Designing a nanobody against a PemK/MazF family toxin

How does a binder cover an oily surface that has charges of both signs scattered along it? Burying a hydrophobic side chain is favorable, but burying a charge without a partner is costly. A mostly helical site poses this problem on our target, a type II toxin-antitoxin system PemK/MazF family toxin from Nitrososphaerota. Nothing here has been tested at the bench: structures and effects on binding are all computed.

The target, possibly one domain of the protein: MIADQGMVDKTFKSQSGRNFVIKYVPVSNGCIILISEDSDQIGAISVSISSSNKSNTAKVIPSKYDSIFINTISEMVSRMKNGICITSLYSLKQLTLDDMKIIMDQIRDLIRT

The starting nanobody: QVQLQESGGGLVQAGGSLRLSCTTSGLTLSDVLLSWFRQAPGEEREFVGAILGSNGLTDYADSVKGRFTISRDNAKNTFYLQMNSLKTEDTAVYYCAALDLSITTTADNMVYWGQGTQVTVSS

Numbering runs sequentially along each chain, without an antibody scheme. Every edit is in the binder, and target residues are always called so. At the start, the binder's CDR1 and CDR2 loops lie around target I68, T72 and R79, while CDR3 follows the helix bearing target M100 to R108. Each design is built on the running best and compared with it.

1. What happens with L52N in CDR2 and L99Y in CDR3? The pair is predicted to impair binding severely. L52 rests against target I68 and T72, and L99 against target M100 and M104. The variant cannot be placed reliably, so its contacts are unknown. Adding polarity at either largely hydrophobic patch could be responsible.

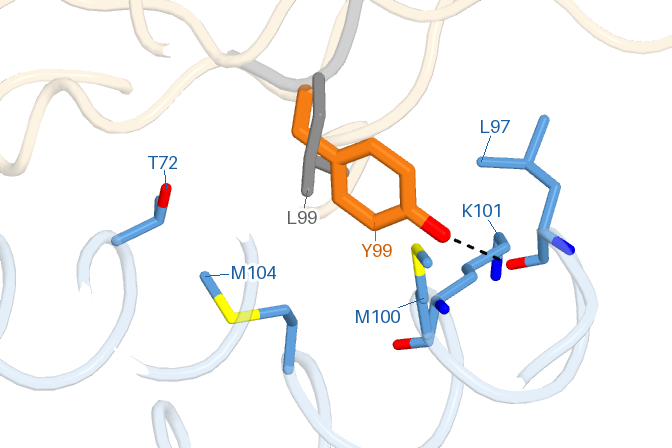
L99Y beside target L97, M100, K101 and M104, with the old side chain gray, the new one orange and target residues blue, as in all close-ups. Throughout, dashed lines are the polar contacts of just the one model drawn; a bond that most other predictions lack is treated as absent in the text.

2. How about I51D in CDR2 with M110L in CDR3? This design scores far below the start. I51 only grazes target I68, whereas M110 lies along target K101, M104 and R108. Again no trustworthy complex emerges. I51 usually points into a nanobody's core, so a charge there may disturb the fold, though M110L could also matter.

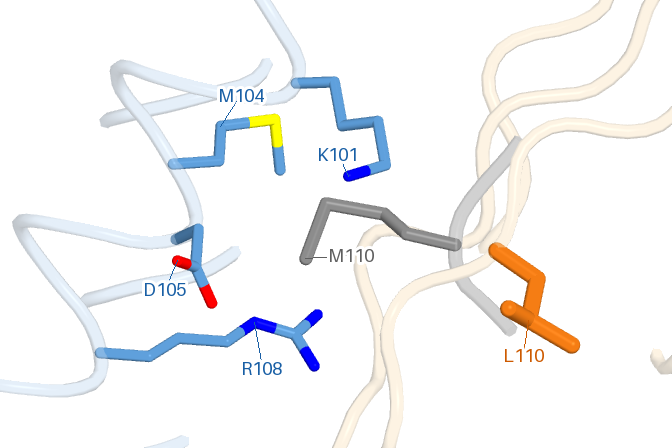
M110L near target K101, M104, D105 and R108, with the variant laid onto the earlier design's pose.

3. What do T106D and N109P, both in CDR3, do? They are predicted to improve binding, and both enter the running best. T106 hardly reaches target R108, but D106 forms salt bridges with target R108 and R112. N109 has no lasting contact, while P109 sits against target M104, D105 and R108. Charge pairing and a stiffer, snugger loop may both contribute, despite some lost backbone hydrogen bonds.

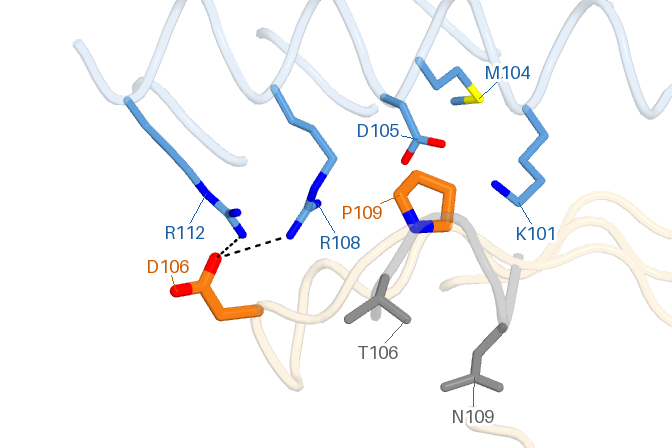
N109P and T106D with target M104, D105, R108 and R112, the old binder laid onto the new pose.

4. Does anything change with D31N in CDR1, N55S in CDR2 and I103V in CDR3? The set is predicted to be harmless, with no real gain, and is not kept. N31 trades a salt bridge with target R79 for a hydrogen bond. S55 bonds to target E75, which N55 only brushes, and V103 still meets target M76 and R79. Small gains and losses may cancel.

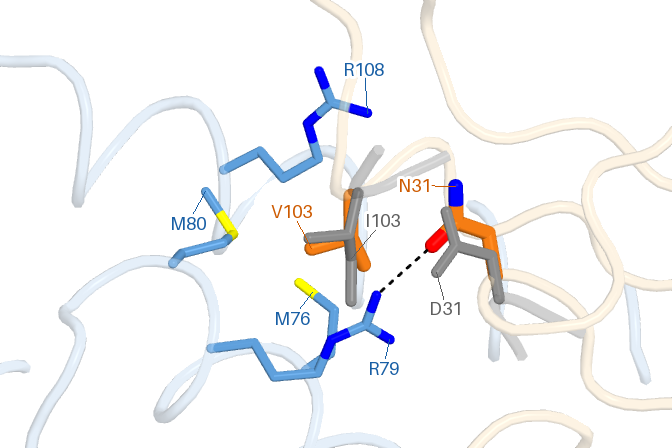
I103V and D31N with target M76, R79, M80 and R108.

5. Now take three aromatics, S30W in CDR1 and L99F and P109F in CDR3: what follows? Predicted binding is greatly impaired. W30 loses the backbone hydrogen bond from S30 to target R79. F99 keeps target M100 and K101 but leaves target M104, and F109 reaches nothing that proline does not. The rings seem to add bulk without improving the fit.

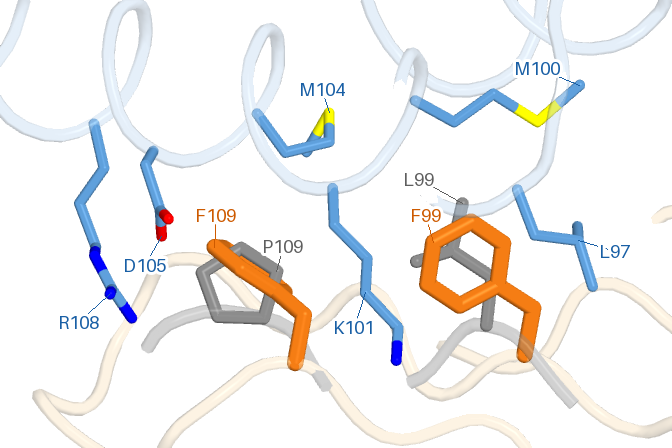
P109F and L99F with target M100, K101, M104, D105 and R108.

6. What of D31N in CDR1 with L99P and I103W in CDR3? The combination is predicted to be very harmful. W103 spreads over target M76, V77, M80, M104, I107 and R108. Yet N31 loses target R79, and P99 gives up the leucine's hold on target M100, K101 and M104. One side chain's wider reach apparently cannot offset losses elsewhere.

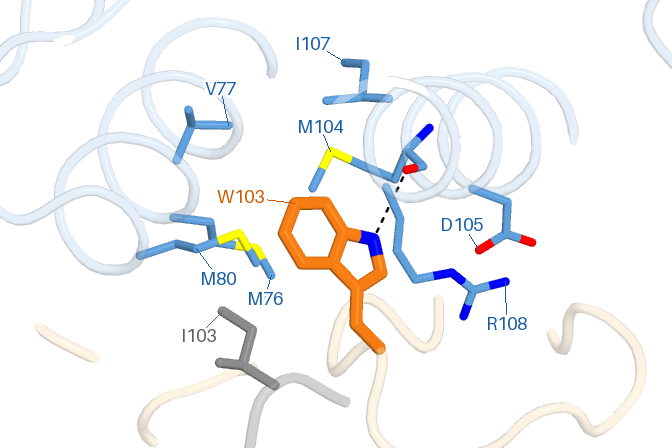
I103W among target M76, V77, M80, M104 and I107, the old binder laid onto the new pose.

7. How does CDR3 take L101Y, D108R and M110Q? The design scores above the running best and replaces it. Y101 keeps the leucine's contacts with target T72 and M104 and adds target M76. The binder's D108 sits close to a like charge, target D105, whereas its new R108 forms salt bridges with target D105 and D109. Position 110 only skims target K101, before and after. Turning repulsion into attraction is a plausible cause, although no edit is tested alone.

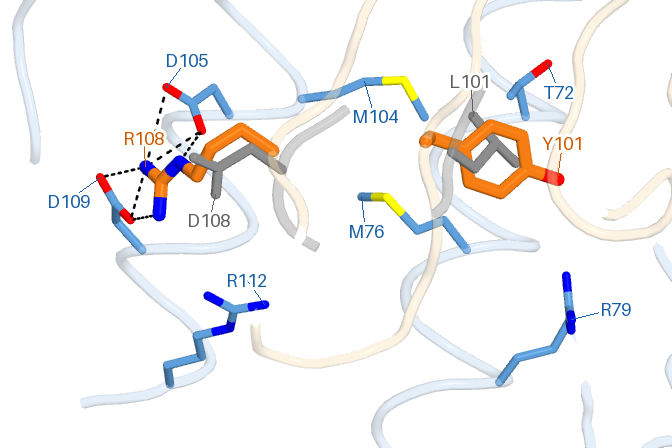
L101Y and D108R with target T72, M76, M104, D105 and D109.

8. Do V32A in CDR1 and I103V in CDR3 matter? They score about level with the running best and are left behind. Position 32 makes no consistent contact in either form, and V103 touches target R79 and M80 just as isoleucine does. As in design 4, the extra methyl group looks dispensable.

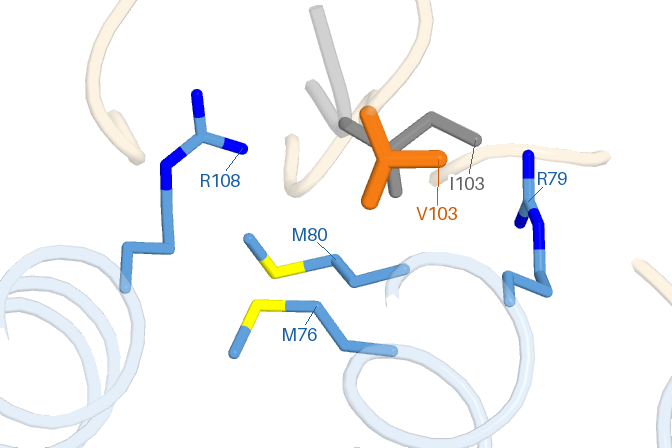
I103V with target M76, R79, M80 and R108.

9. Where do S35D in CDR1, S54A in CDR2 and R108Y in CDR3 lead? Predicted binding hardly moves, and none is carried forward. D35 comes closer to target L97, while A54 stays against target E75 without the serine's hydrogen bond. Y108 gives up the salt bridges but lies against target D105, R108 and D109, hydrogen bonding to the last. A positive charge therefore seems not to be essential here.

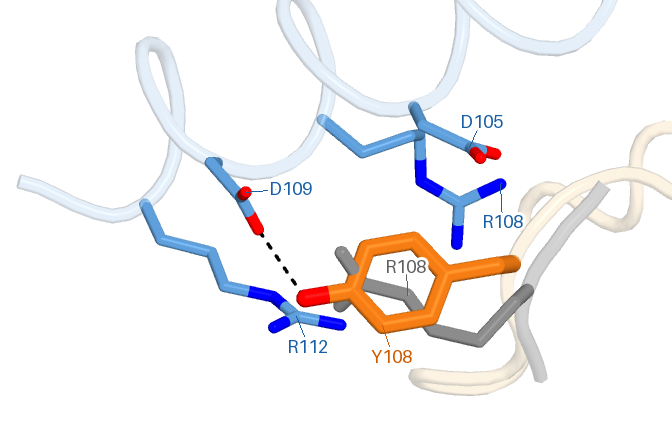
R108Y with target D105, R108, D109 and R112.

10. And D31N in CDR1, with Y101L and R108E in CDR3? This design falls far below the running best. N31 lets go of target R79. L101 touches the same residues as tyrosine but loses a backbone hydrogen bond to target R108. E108 replaces salt bridges with a like charge beside target D105, a likely source of harm that mirrors design 7.

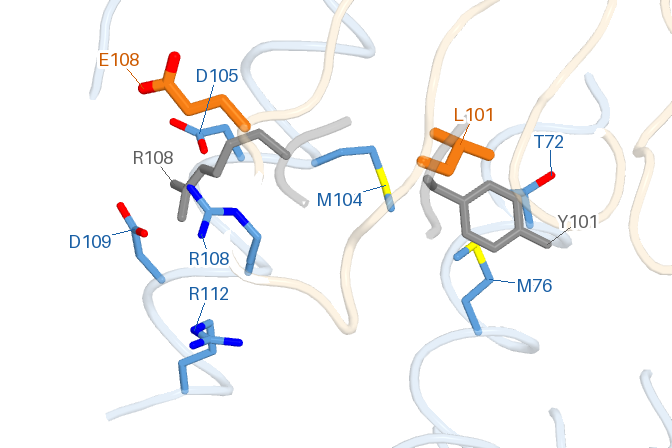
Y101L and R108E with target T72, M76, M104, D105 and D109.

11. What comes of D31N in CDR1, L52G in CDR2 and D100S in CDR3? Together they are predicted to be helpful, and all join the running best. N31 holds target R79 by a hydrogen bond in place of the salt bridge. G52 gives up the leucine's contacts with target T72 and E75, while position 100 has no regular partner either way. The binder's L33 regains target F69, and its S54 adds a backbone hydrogen bond to target E75. Perhaps glycine lets CDR2 settle, but the contacts explain the gain only in part.

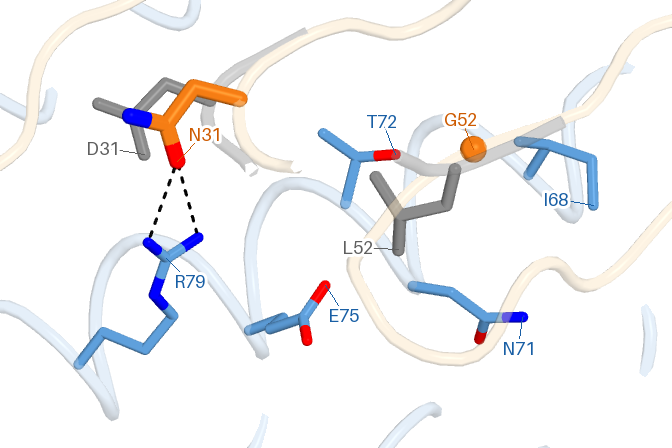
L52G and D31N with target I68, N71, T72, E75 and R79.

12. What should we expect from G53D in CDR2 with D106E and P109R in CDR3? They are predicted to impair binding heavily. Position 53 stays marginal, shifting from target E75 toward R79. E106, though still acidic, loses the salt bridge to target R112. R109 pairs with target D105, but also brings a positive charge close to target R108. Side chain length and neighboring charges may matter as much as any one pairing.

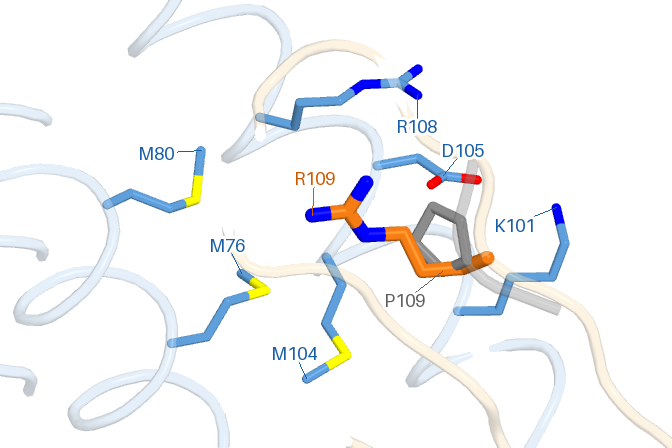
P109R with target K101, M104, D105 and R108.

13. How do N31D in CDR1 and G53M and T58K in CDR2 fare? The design scores below the running best. D31 restores the salt bridge to target R79, but M53 finds no partner and K58, like the threonine, stays peripheral. Both contacts gained by L33 and S54 in design 11 disappear, so CDR2 may need the flexibility of G53.

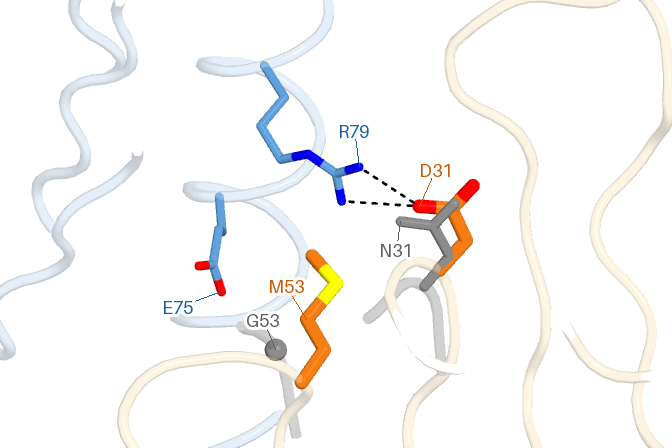
N31D and G53M with target E75 and R79.

14. What about D59T in CDR2 with R108N and V111M in CDR3? The predicted effect is strongly harmful. T59 still meets target I68. The shorter N108 scarcely reaches target D105, on which the arginine rests, and M111 keeps target L97 but loses the valine's contact with target K101. CDR3 seems to loosen along this helix.

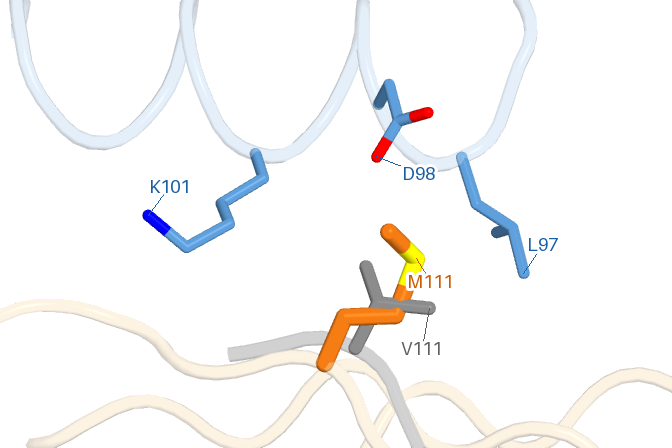
V111M with target L97, D98 and K101.

15. Which way do L33I in CDR1, L57G in CDR2 and P109W in CDR3 take us? They score far below the running best. I33 adds target T72 to the leucine's I68 and F69 contacts, and W109 reaches target M76 beyond the proline's M104 and D105. But G57 abandons target N71, and the binder's A50 and R108 lose their partners. Bulk at 109 may displace the loop, though it always arrives with other edits.

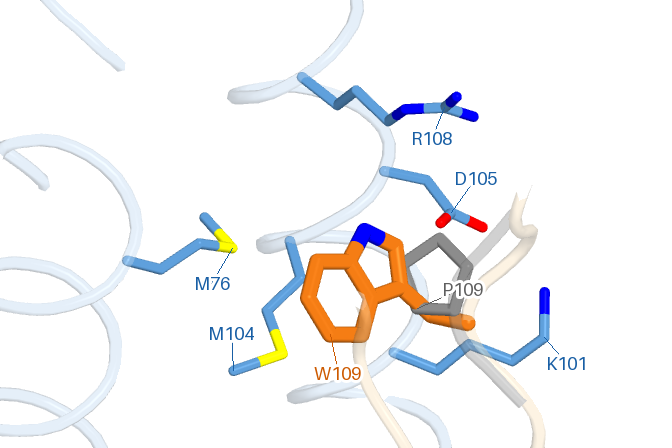
P109W with target M76, K101, M104, D105 and R108.

16. What results from S30W in CDR1, A50I in CDR2 and R108Y in CDR3? The trio is predicted to be harmful. W30 again loses the backbone bond to target R79. I50 extends from target I68 to M100, but the binder's L33 comes away from target I68 and F69. Y108 keeps target D105 and hydrogen bonds to target D109 and R112. Since design 9 tolerates that tyrosine, crowding at 30 or 50 is the likelier cause.

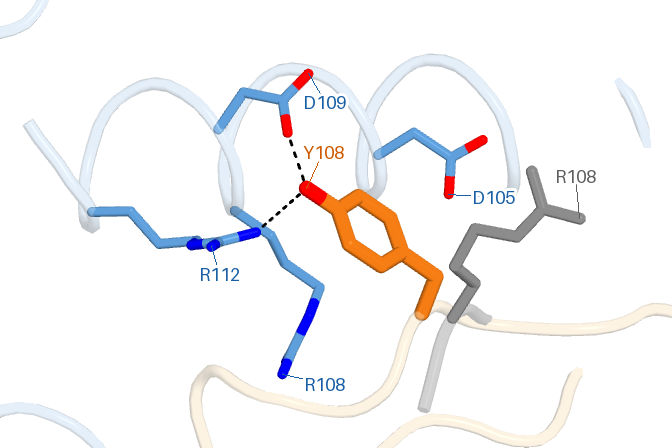
R108Y with target D105, R108, D109 and R112.

17. What is the effect of D59G in CDR2 and Y101D in CDR3? Binding is predicted to be impaired. G59 all but leaves target I68. D101 retains only target M76, losing the tyrosine's contacts with target T72 and M104, and the binder's I103 slides off target R79 and M80. A short, charged side chain probably suits this hydrophobic patch poorly.

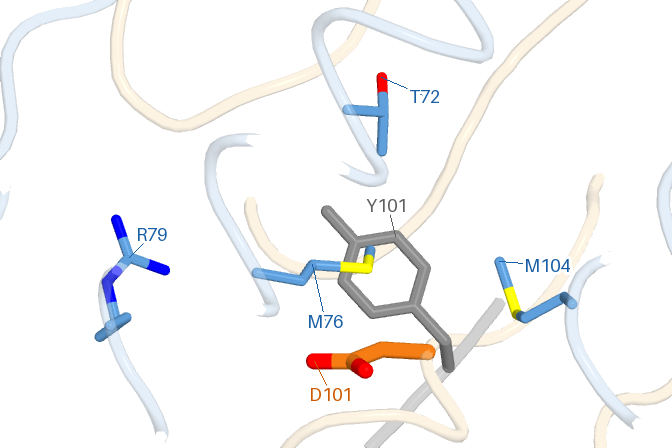
Y101D with target T72, M76, R79 and M104.

The overall best is design 11, which scores far above the start and has a confidently predicted interface. It carries D31N, L52G, D100S, L101Y, T106D, D108R, N109P and M110Q.

Its sequence: QVQLQESGGGLVQAGGSLRLSCTTSGLTLSNVLLSWFRQAPGEEREFVGAIGGSNGLTDYADSVKGRFTISRDNAKNTFYLQMNSLKTEDTAVYYCAALSYSITTDARPQVYWGQGTQVTVSS

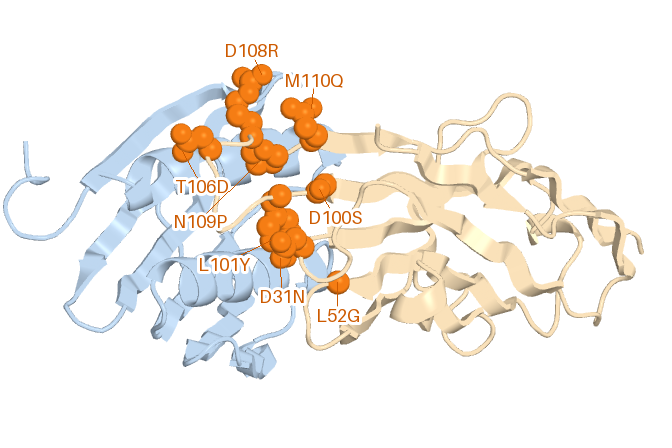
The final complex, target pale blue and binder pale orange, with side chains that differ from the start as orange spheres.

So what does this target want? The predictions favor a hydrophobic center supplied by CDR3: leucine at 99 against target F69, M100 and M104, tyrosine at 101 across target T72, M76 and M104, isoleucine or valine at 103 near target M80, and compact proline at 109. Around these, the binder's L33 and A50 cover target I68, L57 meets target N71, and V111 joins framework F37 and W113 over target L97.

At the rim, they favor matched polar partners: aspartate at 106 for target R112, arginine or perhaps tyrosine at 108 for target D105, S30 and N31 for target R79, and S54 for target E75. Glycines at 52 and 53 go with the best result. The predictions disfavor acids at 101 or 108, large side chains at 30 or 109, and replacing L99. Because every design combines edits, each of these preferences remains an inference.